Target, the phosphate-specific transport system accessory protein PhoU from Actinomycetota: MPRKSFHDELDELKRDVLMMGRIARQAIENAVKAVVECDVELAEEVIKMDDRIDLLNYQIEEHAMEIIARQAPVASDLRLCWTTMFIALHLERIGDLAVNMAKGAKRSCPIDGMIAPVGQSISDMGDETLCIFDLCLKAFEERDVELARKLTGMDDVVDRMHRNMFEQLSRHQGNESMQWIGSILLASRFLERVADHCVDIAERIDYLVTGQIPDGREIE

Starting design, a 68-residue minibinder: SLIAYLRHIIRTWEEVIQYWEDFIQQVKDDPENKDLSLIDDSRHLIQMGKDSKAATEIALAKEIALNS

Modelled complex:
């Protein structure tokens, strides 16, 4: 019975990480909408959501450490405990990025409204980032090494979208506020960082399942 | 003119870089903000802006030489 109880507790930990991920996903989606629509009320809701993400991170860490202390797991079971804490830390950082985007939306809005091509570019980056995020959580939930390995490098797409935002804004700098240009490029950077965190999580899922550290070479 | 456009782009990058430098200072001055990663993000953007400005300055110098 102790081994079955241990695996039941690991399943609870997994469910808590996935719940935290669902909340972080909503925070990112809402932060993107707040930026695009200049929606200060929605931005304030995103900032409040971070309290829930922070609490879940604390609870997951405490639960994982209690499991380690009580069960003394070895090898793959210890890797699982550590991986859940690693993922929760990255999800908390993703929540912080959503908050930073929301604060940017509150700080700067275009006087004449959002330029439609720029708004679409941010929306497209958000959609791509959320797609990567969803696949990342699916890879963790299913322990799908093949999916996790495909995610490695998908942050390149978001990086290219960020660079294209730089070019787009350099060509469309008519009467736009410099505060707005600086703020939108920060939002674009934060989305790129969310994608980076997802790739980091995916690499750890590979380690969780295989016990092998990637060689660290980036082959394109 | 192309020269006037290139000068406008250079000035815009100078102003946006200044915005990010000012934002870094606001983060440092805010006792409630403990997220120092905002400084690194802003420095990353500042470097991208400086690279774009430098490339535009090269293009401007080449265009001036062609029209002199």
């Amino acid at each position: 019975m102790p081994r079955k109880s241990f695996h039941d507790e690991l399943d609870e930990l997994k469910r808590d990480v996935l719940m935290m991920g669902r909340i972080a996903r909503q925070a990112i989606e809402n932060a993107v909408k707040a930026v695009v629509e200049c929606d200060v009320e929605l931005a304030e809701e995103v900032i409040k959501m971070d309290d829930r993400i922070d609490l879940l991170n604390y609870q997951i860490e405490e639960h994982a450490m209690e499991i380690i202390a009580r069960q003394a797991p070895v090898a793959s079971d210890l890797r699982l405990c550590w991986t859940t804490m690693f993922i929760a830390l990255h999800l908390e950082r993703i929540g912080d990025l959503a908050v930073n985007m929301a604060k940017g939306a509150k700080r700067s809005c275009p006087i004449d409204g959002m330029i439609a091509p720029v708004g679409q570019s941010i929306s497209d980056m958000g959609d791509e980032t959320l797609c990567i995020f969803d696949l990342c959580l699916k890879a963790f939930e299913e322990r799908d090494v093949e999916l996790a390995r495909k995610l490695t490098g998908m942050d390149d797409v978001v990086d290219r979208m960020h660079r294209n935002m730089f070019e787009q804004l350099s060509r469309h700098q008519g009467n736009e506020s410099m505060q707005w240009i600086g703020s939108i490029l920060l939002a674009s950077r934060f989305l790129e960082r969310v994608a980076d965190h997802c790739v980091d999580i995916a690499e750890r899922i590979d380690y969780l399942v295989t016990g092998q550290i990637p060689d660290g070479r980036e082959i394109e | 003119s192309l020269i006037a456009y290139l000068r406008h782009i250079i000035r815009t990058w100078e102003e946006v870089i200044q915005y990010w430098e000012d934002f870094i200072q606001q983060v440092k001055d805010d006792p409630e903000n403990k997220d120092l990663s905002l400084i690194d993000d802003s420095r990353h953007l500042i470097q991208m802006g400086k690279d774009s400005k430098a490339a535009t300055e090269i293009a401007l110098a080449k265009e001036i030489a062609l029209n002199s």

The site on PhoU is mostly helical. It has a hydrophobic surface that includes F166, M178, I181, L185, L186 and F190, along with polar residues such as N100, S170 and Q173 and the arginines R189 and R193. The binder meets it with helices 1 and 2 and the loop between them. Below, residues numbered up to 68 are the binder's, and all higher numbers are the target's. Every structure and outcome here is a computed prediction, and none is an experimental measurement.

## Variant 1

Problem: How does the starting design respond to H8→L + L38→H?

Solution: Predicted affinity falls sharply. In the starting design, H8 on helix 1 hydrogen-bonds to the backbone of target Q173, and L38 on helix 2 rests against N100 and F190. The variant cannot be placed reliably, so its contacts are unknown. Losing the hydrogen bond or putting a polar ring beside F190 could each be costly.

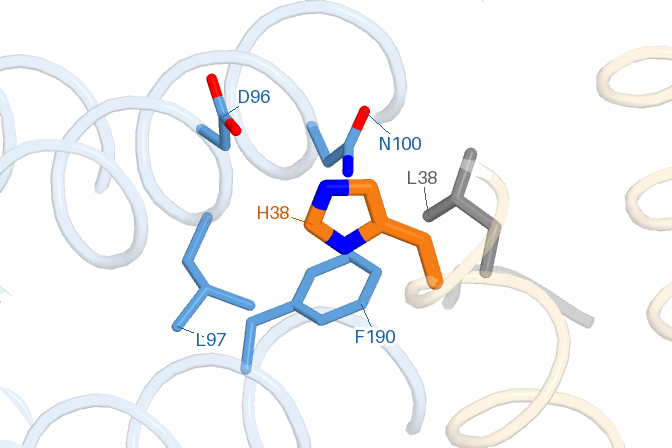
L38→H near target D96, L97, N100 and F190, with the old side chain gray, the new one orange and target residues blue. These views use one predicted model apiece and draw its polar contacts as dashes; the text follows the consensus of the predictions, so the two can differ.

## Variant 2

Problem: What follows from Y5→I + L45→P?

Solution: The variant scores far below the starting design, with no dependable binding mode. Y5 on helix 1 only grazes target S170 and R171, whereas L45 packs against F166, L186 and R189. Proline is the likelier cause, since it removes that leucine and can distort helix 2.

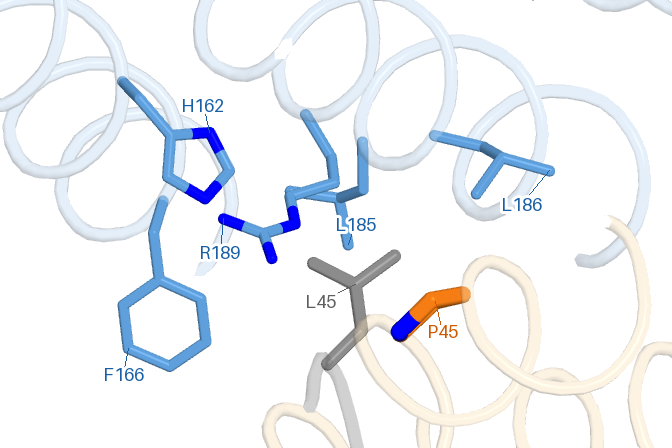
L45→P among target H162, F166, L185, L186 and R189.

## Variant 3

Problem: How does H44→Y + L45→K on helix 2 fare?

Solution: The pair is computed to be strongly unfavorable. Beforehand, H44 lies against target R189, and L45 against F166, L186 and R189; the new arrangement is uncertain. Lysine would bring positive charge to a hydrophobic patch beside an arginine, though the larger ring at 44 may also contribute.

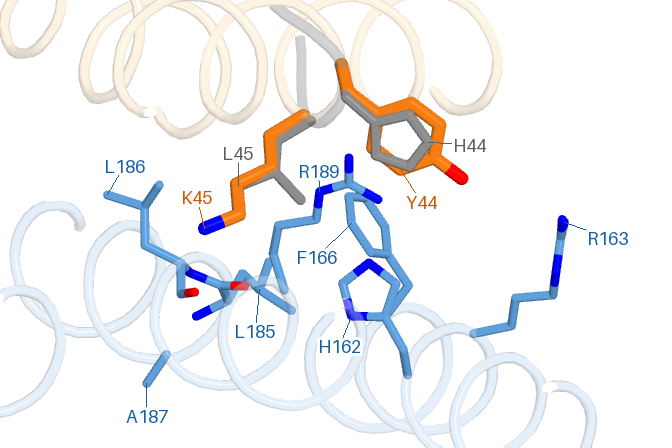
H44→Y + L45→K, overlaid on the starting design's pose, near target H162, F166, L186 and R189.

## Variant 4

Problem: What does E15→K + F23→L on helix 1 do?

Solution: Predicted affinity holds about level, and the starting design remains the current lead. Position 15 touches target M178 with either charge, suggesting that the side chain's carbon stem makes the contact. L23 only brushes L186, where F23 packs. Elsewhere, Y19 gains a hydrogen bond to S183 and L38 loses contact with N100.

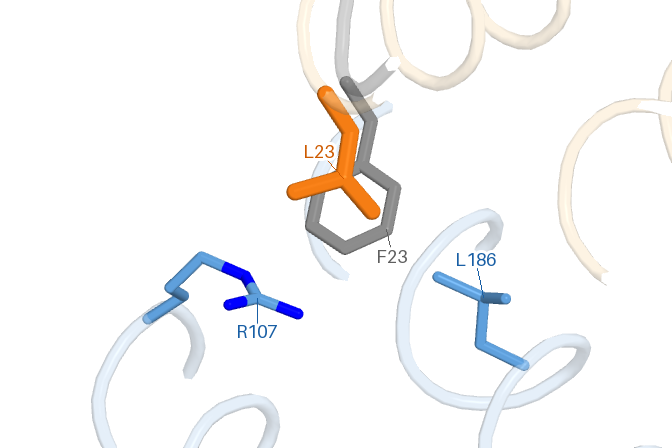
F23→L beside target R107 and L186.

## Variant 5

Problem: Where does W20→I + D35→H rank?

Solution: It scores below the current lead, and its placement is unreliable. In the lead, W20 on helix 1 covers target F166, G182, L185 and L186 and hydrogen-bonds to the G182 backbone. Loop residue D35 hydrogen-bonds to N100 but sits near the like-charged D96. Isoleucine may be too small to cover the patch, though the loop replacement could share the blame.

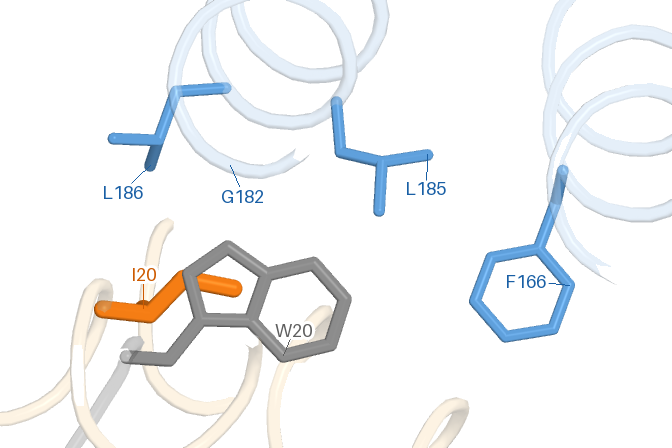
W20→I with target F166, G182, L185 and L186.

## Variant 6

Problem: What is the effect of Y19→D on helix 1?

Solution: Predicted affinity falls. The Y19 ring lies against target Q179 and G182, where glycine's lack of a side chain leaves room for a flat group. No trustworthy structure emerges for the variant, but a short, charged aspartate probably cannot cover that surface.

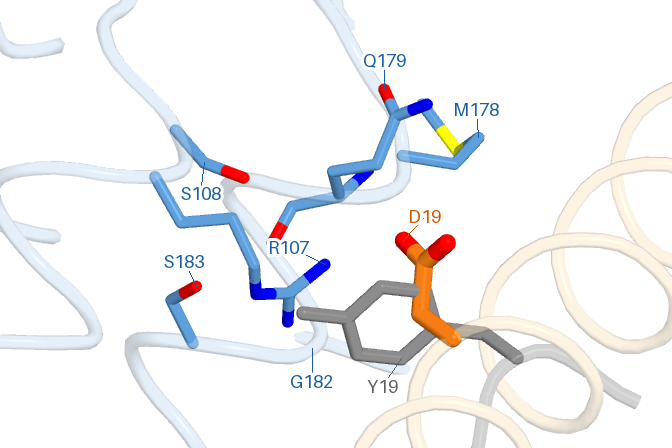
Y19→D near target M178, Q179, G182 and S183.

## Variant 7

Problem: What happens with T12→F on helix 1?

Solution: The modelled interface improves, and this variant becomes the current lead. T12 touches and hydrogen-bonds to target loop residue Q173, while F12 reaches L169, S170, M178 and I181. Burying this largely hydrophobic surface apparently outweighs the loss of both the threonine's hydrogen bond and the one between S37 and R193.

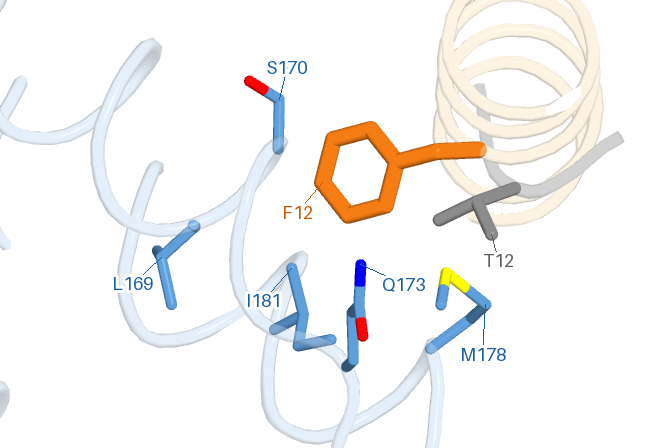
T12→F among target L169, S170, Q173, M178 and I181.

## Variant 8

Problem: How does W13→N + D41→F compare with the current lead?

Solution: The modelled interface deteriorates. On helix 1, W13 packs against target F166 and S170, while N13 hardly reaches F166. On helix 2, F41 keeps the aspartate's contacts with R189, F190 and R193 and adds L97, but forfeits the salt bridges to both arginines. W20 also loses its F166 contact and its hydrogen bond to G182. Lost charge pairing is a plausible cause, although neither replacement is tested alone.

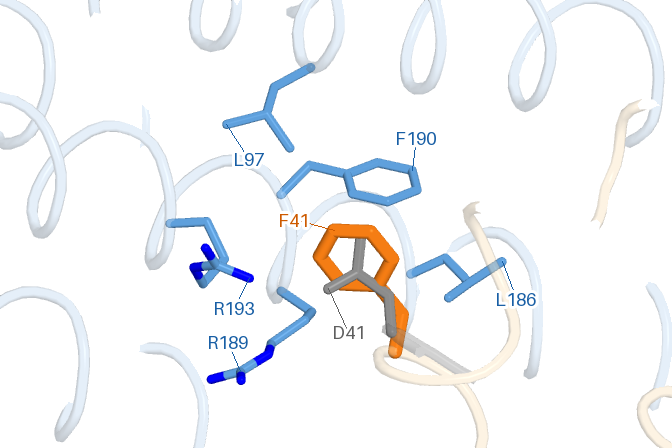
D41→F with target L97, L186, R189, F190 and R193.

## Variant 9

Problem: Where does W20→F + K34→Y rank?

Solution: It scores far above the current lead, and both replacements are carried forward. F20 retains the packing against target G182, L185 and L186, without tryptophan's F166 contact or hydrogen bond. In the loop, K34 has no stable partner, whereas Y34 lies against R107. V16 gains L185, while L38 loses N100 and L45 loses R189.

A smaller aromatic ring may fit better at 20, and tyrosine may suit a neighboring arginine better than a positive lysine does. The credit belongs to the pair.

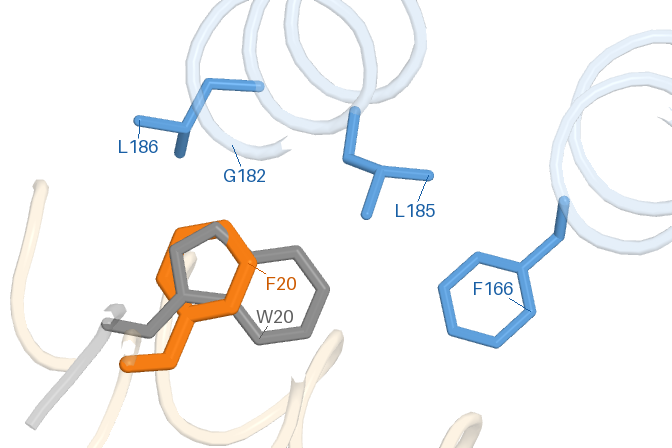
W20→F with target F166, G182, L185 and L186.

## Variant 10

Problem: What does Y5→L do?

Solution: The replacement is computed to be roughly neutral and is not kept. Y5 skims target R171, and L5 skims R171 and Q173, so both are peripheral. Nearby, H8 gains hydrogen bonds to the S170 and H172 backbones and contact with Q173, without evident benefit.

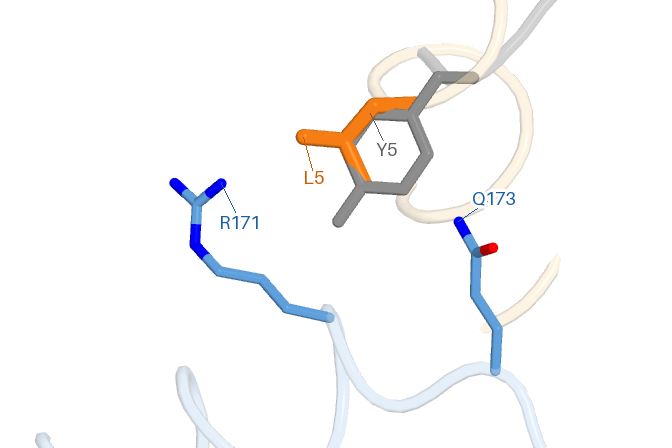
Y5→L beside target R171 and Q173.

## Variant 11

Problem: How does the current lead respond to L45→Y?

Solution: Predicted affinity falls. L45 sits against target F166, L185 and L186. Y45 packs against H162, F166, L185 and R189 and hydrogen-bonds to H162, S188 and the L185 backbone. However, it leaves L186, and M48 loses H162. The contacts do not readily explain the decline; perhaps the new bonds fail to repay the cost of burying a bulkier, more polar group.

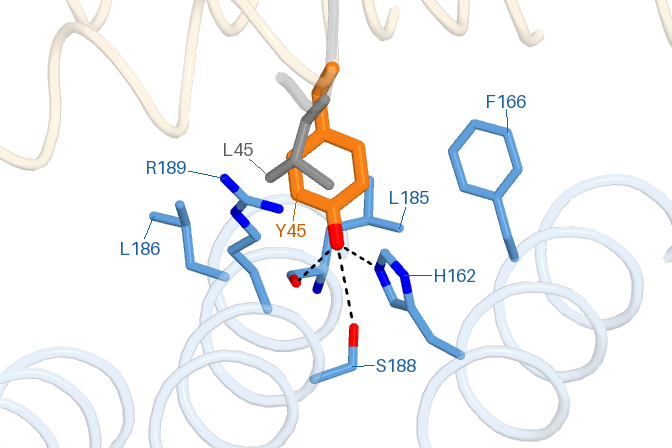
L45→Y among target H162, F166, L185, L186, S188 and R189.

## Variant 12

Problem: What follows from Y19→L + F23→Y?

Solution: The pair is computed to be unfavorable. Y19 spans target M178, Q179 and G182, but L19 reaches only M178. Position 23 keeps its L186 contact with either ring. Reduced coverage at 19 is the likelier explanation and agrees with Y19→D, though the added hydroxyl at 23 may matter too.

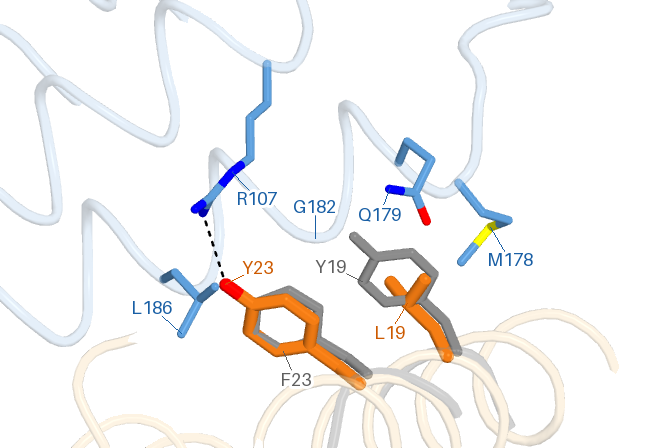
Y19→L + F23→Y near target R107, M178, Q179, G182 and L186.

## Variant 13

Problem: How does Y5→L + W13→S fare?

Solution: Predicted affinity rises, making this the current lead. L5 stays peripheral, and H8 gains the same contacts as in variant 10. S13 gives up tryptophan's packing against target F166 and S170, merely grazing F166, and L45 also loses F166. Since Y5→L alone is neutral, W13→S appears to make the difference. Lost contacts do not explain a gain, but the large ring may have crowded its neighbors.

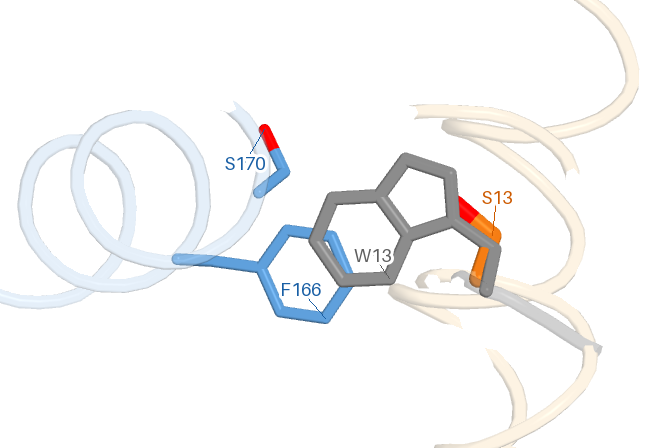
W13→S beside target F166 and S170.

## Variant 14

Problem: What is the effect of V16→A + M48→L?

Solution: The variant scores about level with the current lead, which stays. On helix 1, V16 contacts target F166, M178 and L185, while A16 scarcely meets M178. On helix 2, L48 keeps methionine's contacts with H162 and F166 but drops R163. M178 loses E15 and gains F12, so repacking may offset the smaller side chain at 16.

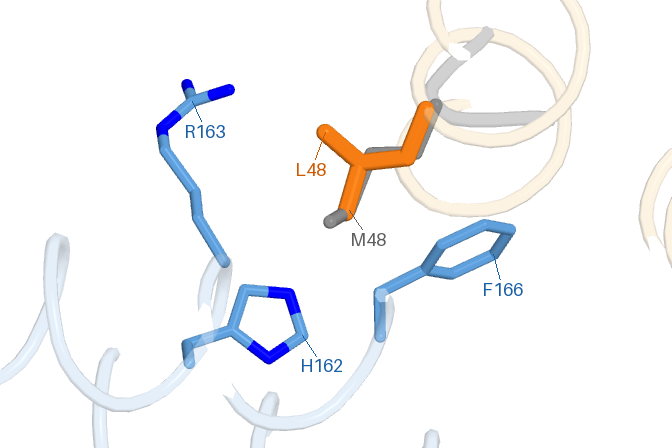
M48→L with target H162, R163 and F166.

## Variant 15

Problem: What happens with R7→K + S37→E?

Solution: Predicted affinity is essentially unchanged, and neither replacement is kept. Position 7 on helix 1 has no lasting target contact either way. On helix 2, S37 lightly touches N100 and R193, while E37 forms a salt bridge with R193. That bridge may add little because D41 already pairs with the same arginine.

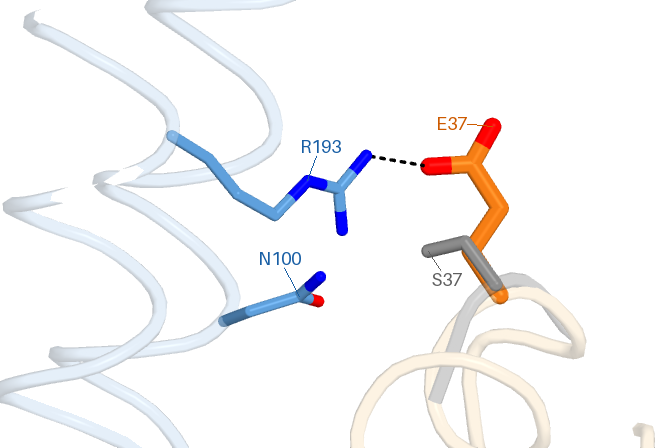
S37→E beside target N100 and R193.

## Variant 16

Problem: How does F12→Y compare with the current lead?

Solution: It is computed to be about neutral, so F12 stays. Both rings pack against target F166, L169 and S170. Tyrosine adds a hydrogen bond to the F166 backbone and loses I181, apparently an even trade.

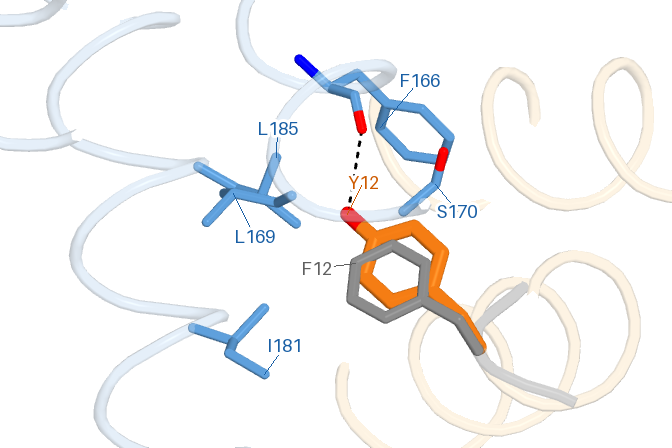
F12→Y among target F166, L169, S170, I181 and L185.

## Variant 17

Problem: What does combining F23→L + S37→E do?

Solution: The modelled interface holds steady, and the current lead is retained. L23 again loosens the contact with target L186, which L38 now picks up, and E37 again pairs with R193. Together with variants 4 and 15, this suggests some freedom at both positions.

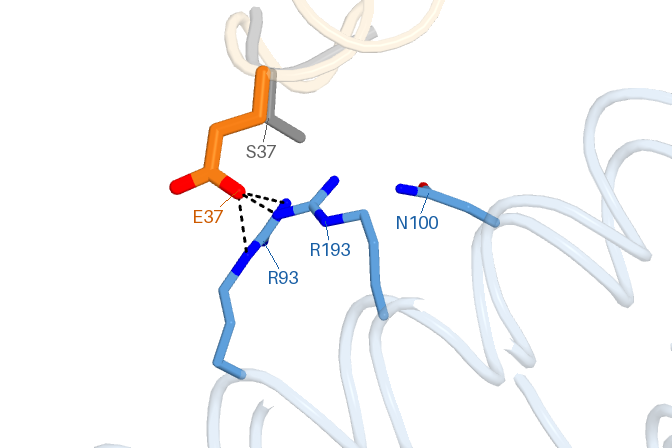
S37→E near target R93, N100 and R193.

## Variant 18

Problem: Where does L38→I rank?

Solution: It scores on a par with the current lead and is not adopted. L38 rests against target F190; I38 contacts both L186 and F190, and D41 gains F190 too. The two hydrophobic isomers seem to serve equally well despite the added contacts.

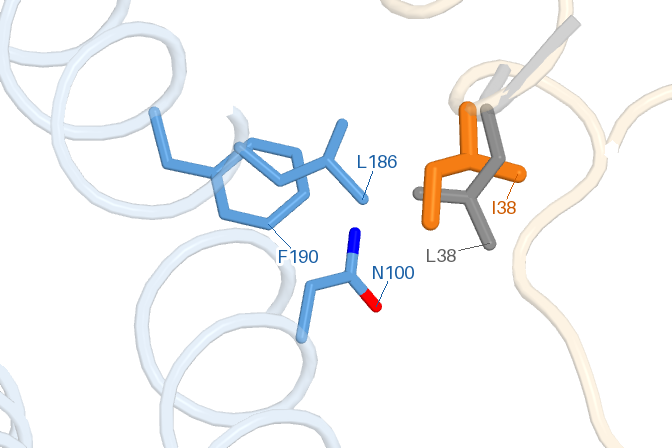
L38→I with target N100, L186 and F190.

## What PhoU wants from a binder

The best design overall is variant 13: SLIALLRHIIRFSEEVIQYFEDFIQQVKDDPENYDLSLIDDSRHLIQMGKDSKAATEIALAKEIALNS

It carries Y5→L + T12→F + W13→S + W20→F + K34→Y and scores far above the starting design, with a confidently modelled interface.

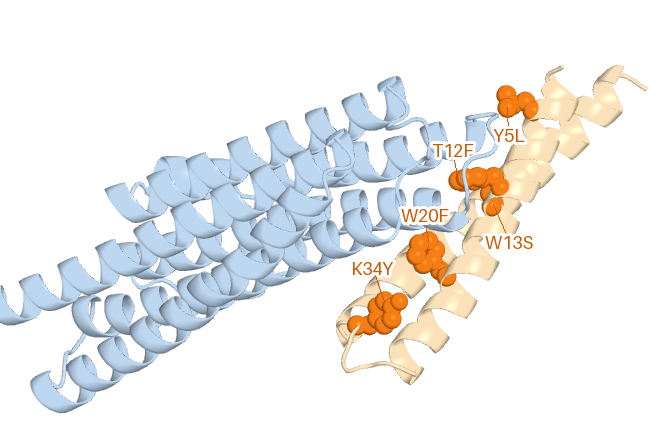
The whole final complex, with the target pale blue, the binder pale orange and side chains that differ from the start as orange spheres.

On binder helix 1, the predictions favor well-placed aromatic rings: phenylalanine or tyrosine at 12 against target F166, L169 and S170, tyrosine at 19 across M178, Q179 and G182, and phenylalanine at 20 over G182, L185 and L186. F20 is favored jointly with Y34, although Y34 is not among the final design's steady contacts. At 13, small serine is preferred to tryptophan.

On helix 2, they favor leucine at 45 against target L185 and L186, leucine or isoleucine at 38 against F190, and probably aspartate at 41 to pair with R189 and R193. Binder H8 and D35 supply hydrogen bonds, though their individual worth is untested. Positions 5, 7, 15, 16, 23, 37 and 48 tolerate at least one alternative.

The predictions argue against removing the ring at 19 or placing tyrosine at 45. On the weaker evidence of paired replacements, they also disfavor proline or lysine at 45, isoleucine at 20, histidine at 38 and phenylalanine at 41. Overall, they reward well-fitted hydrophobic packing more than added hydrogen bonds or salt bridges.